Biochemist: Which surface does this minibinder cover on its target, a DUF4298 domain-containing protein from Flavobacteriales?

Target: MNKRYENISKMNDILAKLENTLTKAQEVLEEWKAIQPEYDQLVAYYDSKQWRQDYFDSNDGKIPDEVPQWVLTQDAIFDAIGTQFYLADEYRTLLDKIKAKEMNP

Starting binder: QSEWDIAAEFWNAAYQRRSELGFDAGRVVAAFATSVESGLSVDEVLAAVEDVAADDDELSQRVLRVIKEEQLPKLQ

This is the structural model for those sequences.
Amino acid sequence: MNKRYENISKMNDILAKLENTLTKAQEVLEEWKAIQPEYDQLVAYYDSKQWRQDYFDSNDGKIPDEVPQWVLTQDAIFDAIGTQFYLADEYRTLLDKIKAKEMNP
Amino acid sequence: QSEWDIAAEFWNAAYQRRSELGFDAGRVVAAFATSVESGLSVDEVLAAVEDVAADDDELSQRVLRVIKEEQLPKLQ
């Protein structure tokens, strides 16, 4: 009797955790899709001659300190691009794991 | 092998060693990966990486050479 009810309670807790996780994943996915046009703008800037000139000006102290200049560091845009590639590949890996369960391996 | 996989594998190899790349070589890697990600043709990818590569940076030129000789053929 108590073991049956304990199992129901355990399964309900598992479901609640899963639902919460899936809700967060959906929110992040929506935000990630929405930022893609701005990501494209950032990439176009990074690839431009203007970024290279701004980078040197930043290193030479020619840009006023009150202008945020993190985007003009060597690694900031590079790391963001790499993180998107890495996370996209991790989602593909997760998809493959889910699909493998359905194919009964 | 898909074009996305080609770009991602090249990026990942470079990213693992990013502290060794330096500024100009890193931008060549980025130009390759993002131009492939955007679906550009092989000729457009080549133009993008050549535009970014710095003539006076040996690592930048080595990365460009690897792209031209090893990566671009995979995209065709």
């Amino acid at each position: 009797m108590n073991k049956r009810y304990e199992n129901i309670s355990k399964m309900n807790d598992i479901l609640a955790k899963l639902e919460n996780t899936l809700t967060k994943a959906q929110e992040v996915l929506e935000e990630w899709k929405a930022i893609q046009p701005e990501y494209d703008q950032l990439v176009a800037y990074y690839d431009s001659k203007q970024w290279r000139q701004d980078y040197f000006d930043s290193n030479d102290g020619k840009i006023p300190d009150e202008v945020p200049q993190w985007v003009l560091t060597q690694d900031a845009i590079f790391d963001a691009i790499g993180t998107q590639f890495y996370l996209a590949d991790e989602y593909r890996t997760l998809l493959d794991k889910i699909k493998a369960k359905e194919m009964n391996p | 092998q898909s074009e996305w996989d080609i770009a991602a594998e090249f990026w990942n190899a470079a990213y693992q060693r990013r502290s060794e790349l330096g500024f100009d070589a890193g931008r060549v890697v980025a130009a390759f990966a993002t131009s492939v990600e955007s679906g550009l043709s092989v000729d457009e990818v080549l133009a993008a990486v050549e535009d970014v590569a710095a003539d006076d940076d040996e690592l930048s030129q080595r990365v460009l050479r690897v792209i031209k000789e090893e990566q671009l053929p995979k995209l065709q």

Structural biologist: A mostly helical face, with aromatic Y46, W51, F78 and F85 among charged residues such as R52, D75 and R92. The structures are computed, so every effect on binding is a prediction, not a measurement.

Biochemist: The first step changes the binder's D to L at position 5, A to I at 8 and R to A at 18. What happens?

Structural biologist: D5 pairs with target R92, A8 touches F85, and R18 meets D75, F78 and D79. The predicted loss is large, with no reliable pose. Removing salt bridges may contribute.

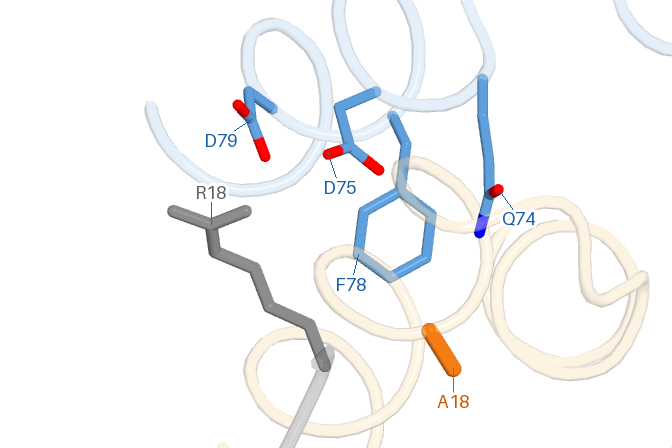
R to A at position 18, overlaid on the earlier pose near target D75 and D79, with the old side chain gray, the new orange and the target blue. Dashes in these pictures mark polar contacts in a single prediction; the discussion ignores those that don't recur across predictions.

Biochemist: And F to A at position 23?

Structural biologist: In helix 2, F23 lies against target W51, R52, Y55 and Q74. A large predicted gain makes this variant the reference, the design that substitutions build on and are compared with. Alanine retains W51 and Y55, while binder D24 settles against target R52, suggesting the ring crowds this spot.

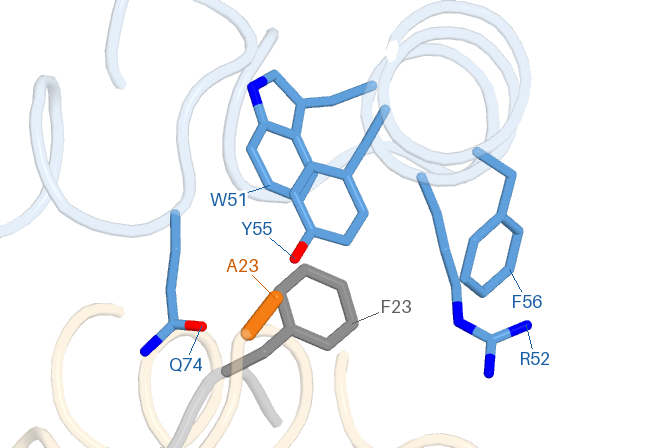
F to A at position 23, beside target W51, R52 and Y55.

Biochemist: What about G to L at position 22, E to L at 37 and D to E at 56?

Structural biologist: G22 grazes target Q74, E37 hydrogen-bonds to Y39 and Q84 and touches F85, and D56 pairs with R52. Together they give a large predicted loss. L22 adds little, L37 keeps only F85, and E56 drops the salt bridge, so lost polar contacts may share the blame.

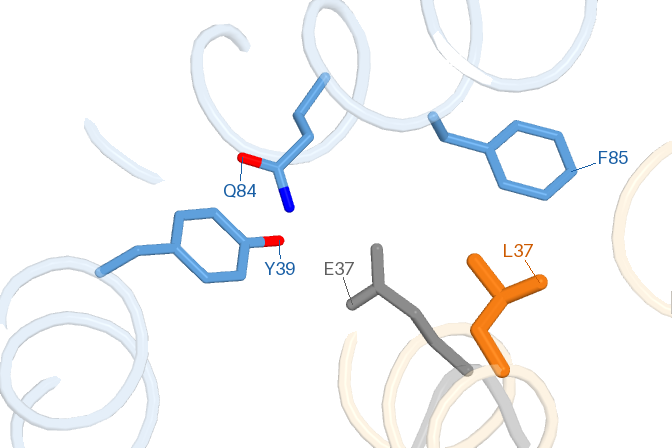
E to L at position 37, near target Y39, Q84 and F85.

Biochemist: S to E at position 2, A to I at 30 and E to M at 37?

Structural biologist: S2 skims target R92, A30 rests on Y46, and E37 has those same partners. This is a predicted loss. I30 adds target F78 and I81, but binder W4, A7 and A8 leave F85. Perhaps the added bulk displaces helix 1.

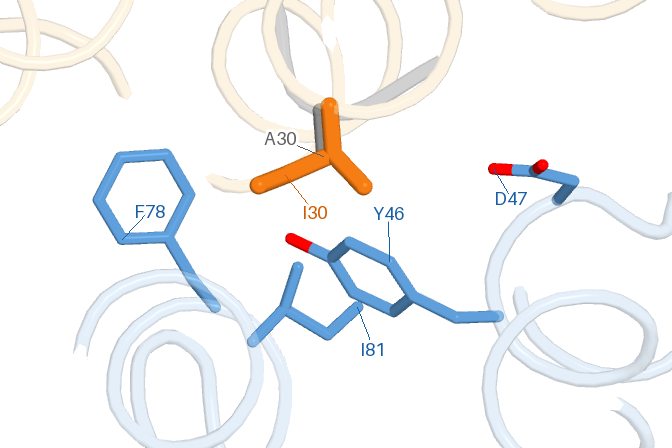
A to I at position 30, among target Y46, F78 and I81.

Biochemist: How does G to K at position 26 fare?

Structural biologist: G26, in helix 2, scarcely reaches target Y46 and F78. Predicted binding is about unchanged. Lysine hydrogen-bonds to Q74, pairs with D75 and lies on F78; the cost of immobilizing and desolvating it may offset that.

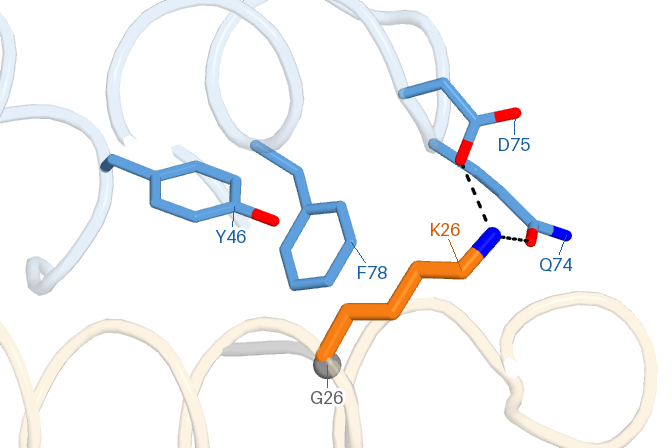
G to K at position 26, facing target Q74, D75 and F78.

Biochemist: And R to E at position 27?

Structural biologist: R27 hydrogen-bonds to the target backbone at Y46, D47 and S48 and leans on Y46 and W51, close to positive R52. A large loss is predicted, and the binder cannot be placed confidently. Glutamate cannot donate those hydrogen bonds, a likely cause.

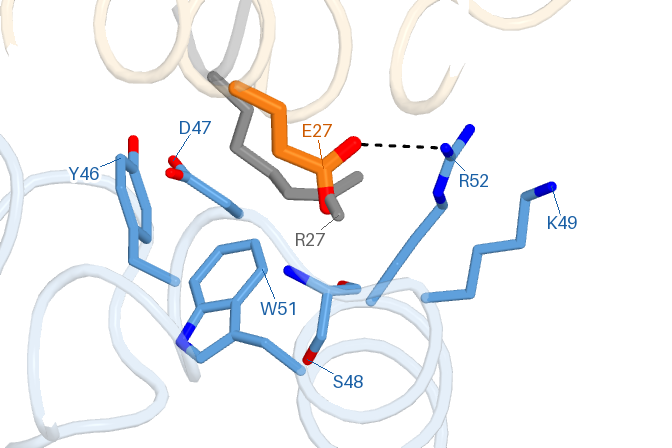
R to E at position 27, by target Y46, D47 and S48.

Biochemist: What does W to Y at position 11 do?

Structural biologist: W11, in helix 1, covers target F78 and G82. The substitution brings a predicted gain and enters the reference. Tyrosine keeps both, adds I81 and hydrogen-bonds to the F78 backbone. Its smaller ring may also help binder Y15 and R18 settle against target D79.

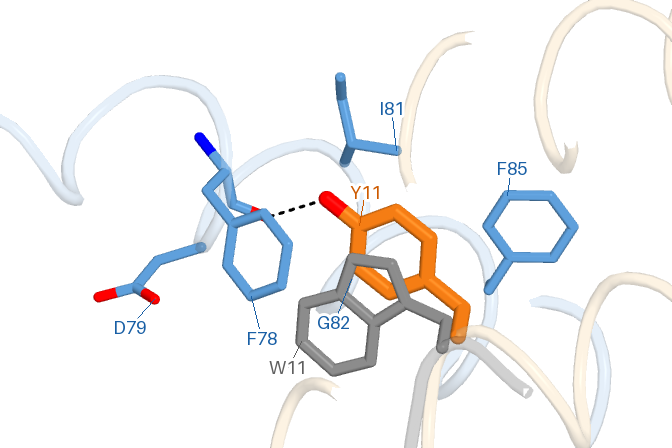
W to Y at position 11, against target F78, I81 and G82.

Biochemist: With Y11 present, what of G to K at position 26?

Structural biologist: Glycine still only brushes target Y46 and F78. The prediction stays about level, and the reference stands. Lysine again engages Q74, D75 and F78, but binder R18 loses its salt bridge to D75, suggesting an exchange of partners.

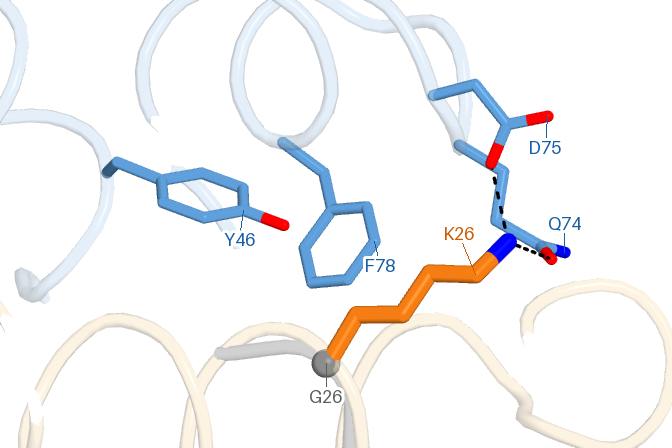
G to K at position 26, near target Q74 and D75.

Biochemist: Next, L to R at position 21, A to T at 23 and D to R at 56?

Structural biologist: L21 touches target F78, A23 meets W51 and Y55, and D56 pairs with R52. The result is a large predicted loss, without a dependable pose. Repulsion between binder R56 and target R52 is plausible, but this step does not isolate it.

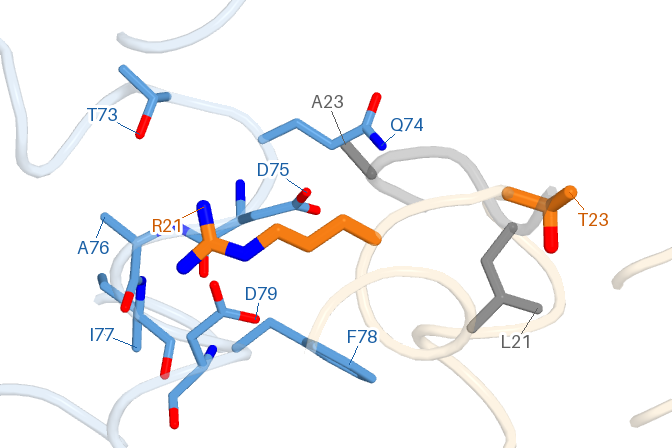
L to R at position 21 and A to T at 23, overlaid on the earlier pose near target Q74 and F78.

Biochemist: And G to K at position 26, E to A at 37 and A to K at 48?

Structural biologist: G26 grazes target Y46 and F78, E37 now touches only F85, and A48, in helix 3, has no steady partner. A predicted gain carries all three into the reference. K26 engages Q74, D75 and F78, A37 keeps F85, and K48 just reaches D47. Removing a charge beside F85 might help, though no substitution can take sole credit.

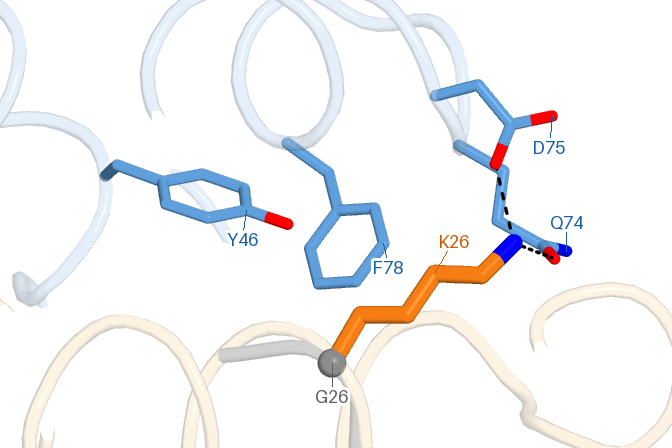
G to K at position 26, with target Q74, D75 and F78.

Biochemist: D to Y at position 5, Y to D at 11 and Y to R at 15?

Structural biologist: D5 pairs with target R92, Y11 spans F78, I81, G82 and F85, and Y15 covers F78 and D79. A loss is predicted. None of the replacements holds a steady contact, so helix 1 probably misses its aromatic packing.

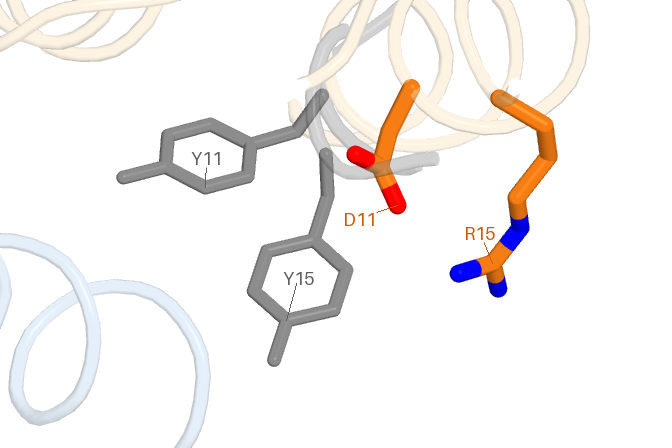
Y to D at position 11 and Y to R at 15, with the old binder overlaid on the new pose.

Biochemist: What about A to I at position 8 alone?

Structural biologist: A8 sits on target F85. Little changes in the prediction, so alanine stays. Isoleucine adds target D89 while binder T34 loses I81, possibly an even trade.

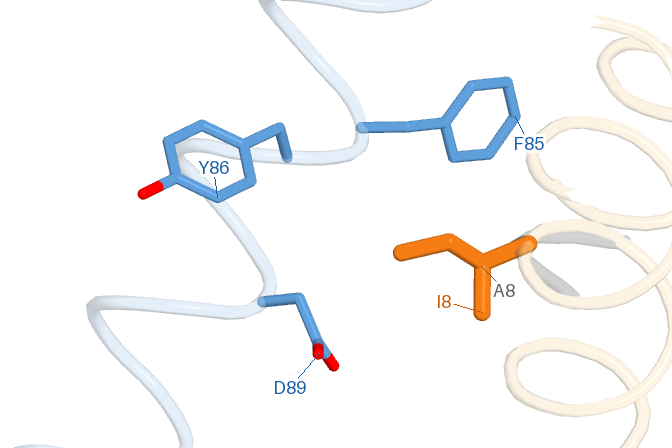
A to I at position 8, beside target F85 and D89.

Biochemist: A to E at position 23, D to E at 24 and R to M at 27?

Structural biologist: A23 touches target W51 and Y55, D24 pairs with R52, and R27 holds the backbone from Y46 to S48. This step gives a predicted loss. E24 keeps the salt bridge, but M27 offers packing without hydrogen bonds, and E23 approaches negative D75 on the target. Either could hurt.

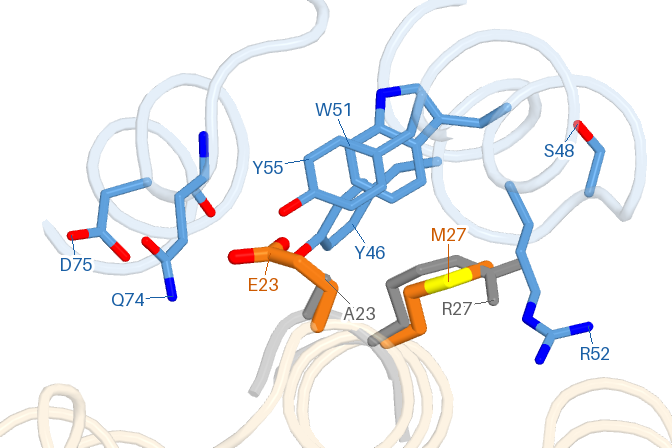
A to E at position 23 and R to M at 27, near target Y46, W51 and D75.

Biochemist: And A to V at position 37?

Structural biologist: A37 contacts target F85. Neither a clear gain nor a loss is predicted, and the reference holds. Valine touches the same ring, so its extra carbons apparently add little.

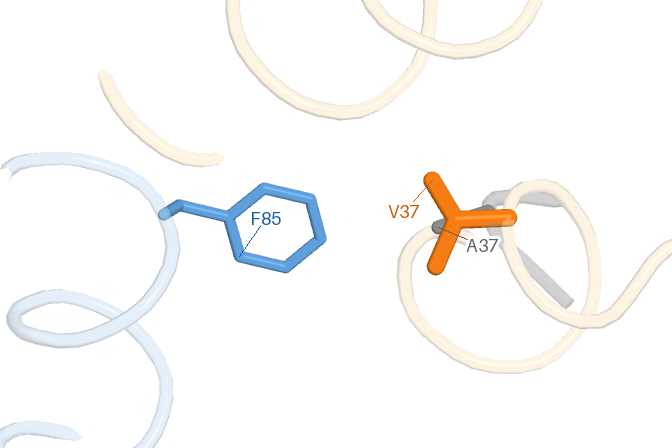
A to V at position 37, against target F85.

Biochemist: How about A to M at position 7, K to W at 26 and A to K at 31?

Structural biologist: A7 meets target F85, K26 engages Q74, D75 and F78, and A31 skims D47. The predicted loss is large. M7 keeps F85 and K31 pairs with D47, but W26 lacks lysine's polar bonds. Binder A8, T34 and D51 also lose contacts, perhaps through crowding.

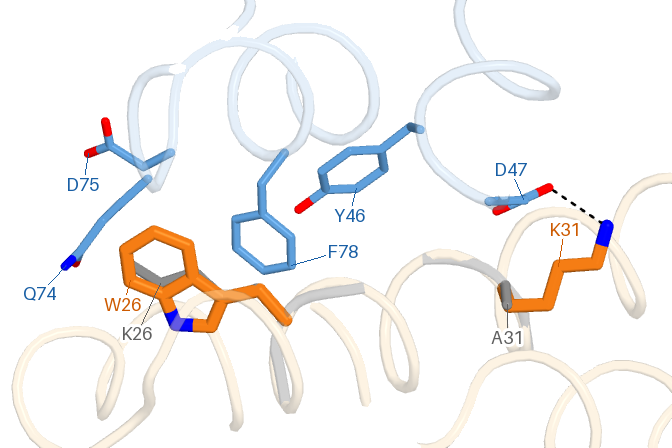
K to W at position 26 and A to K at 31, near target D47, D75 and F78.

Biochemist: And Y to F at position 15?

Structural biologist: Y15 lies over target F78 and D79. Predicted binding is much the same, so tyrosine stays. Phenylalanine keeps both contacts, suggesting the hydroxyl is dispensable.

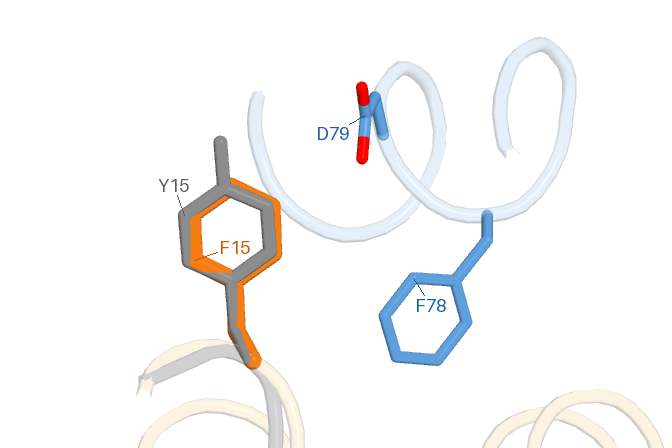
Y to F at position 15, over target F78 and D79.

Biochemist: Which design comes out best?

Structural biologist: The one carrying Y11, A23, K26, A37 and K48, a large predicted gain over the start: QSEWDIAAEFYNAAYQRRSELGADAKRVVAAFATSVASGLSVDEVLAKVEDVAADDDELSQRVLRVIKEEQLPKLQ

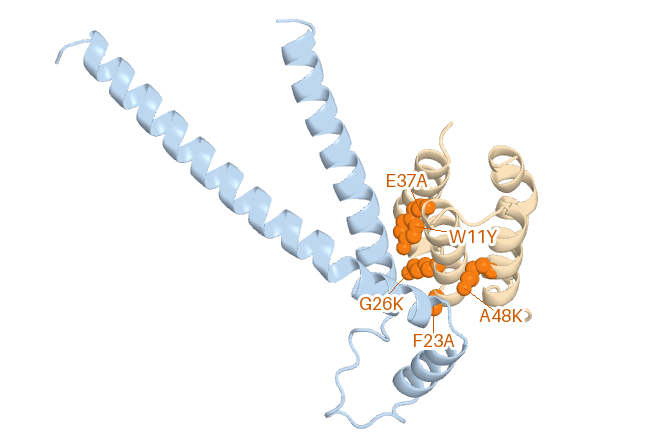
The final complex, with the target pale blue, the binder pale orange and substituted side chains as orange spheres.

Biochemist: So what does this target want from a binder?

Structural biologist: The predictions favor aromatics over target F78: tyrosine at binder position 11, and tyrosine or phenylalanine at 15. Target F85 is surrounded by binder W4 and compact nonpolar residues, with room for isoleucine at 8 or valine at 37. Position 23 favors alanine, and 27 favors arginine, probably for its backbone hydrogen bonds. Binder acids at 24 and 56 complement target R52, while K26 fits but gives no predicted gain alone. The predictions argue against a bulky ring at 23, an acid at 27 and, less certainly because substitutions come together, stripping helix 1 of its aromatics or crowding positions 26, 30 and 31.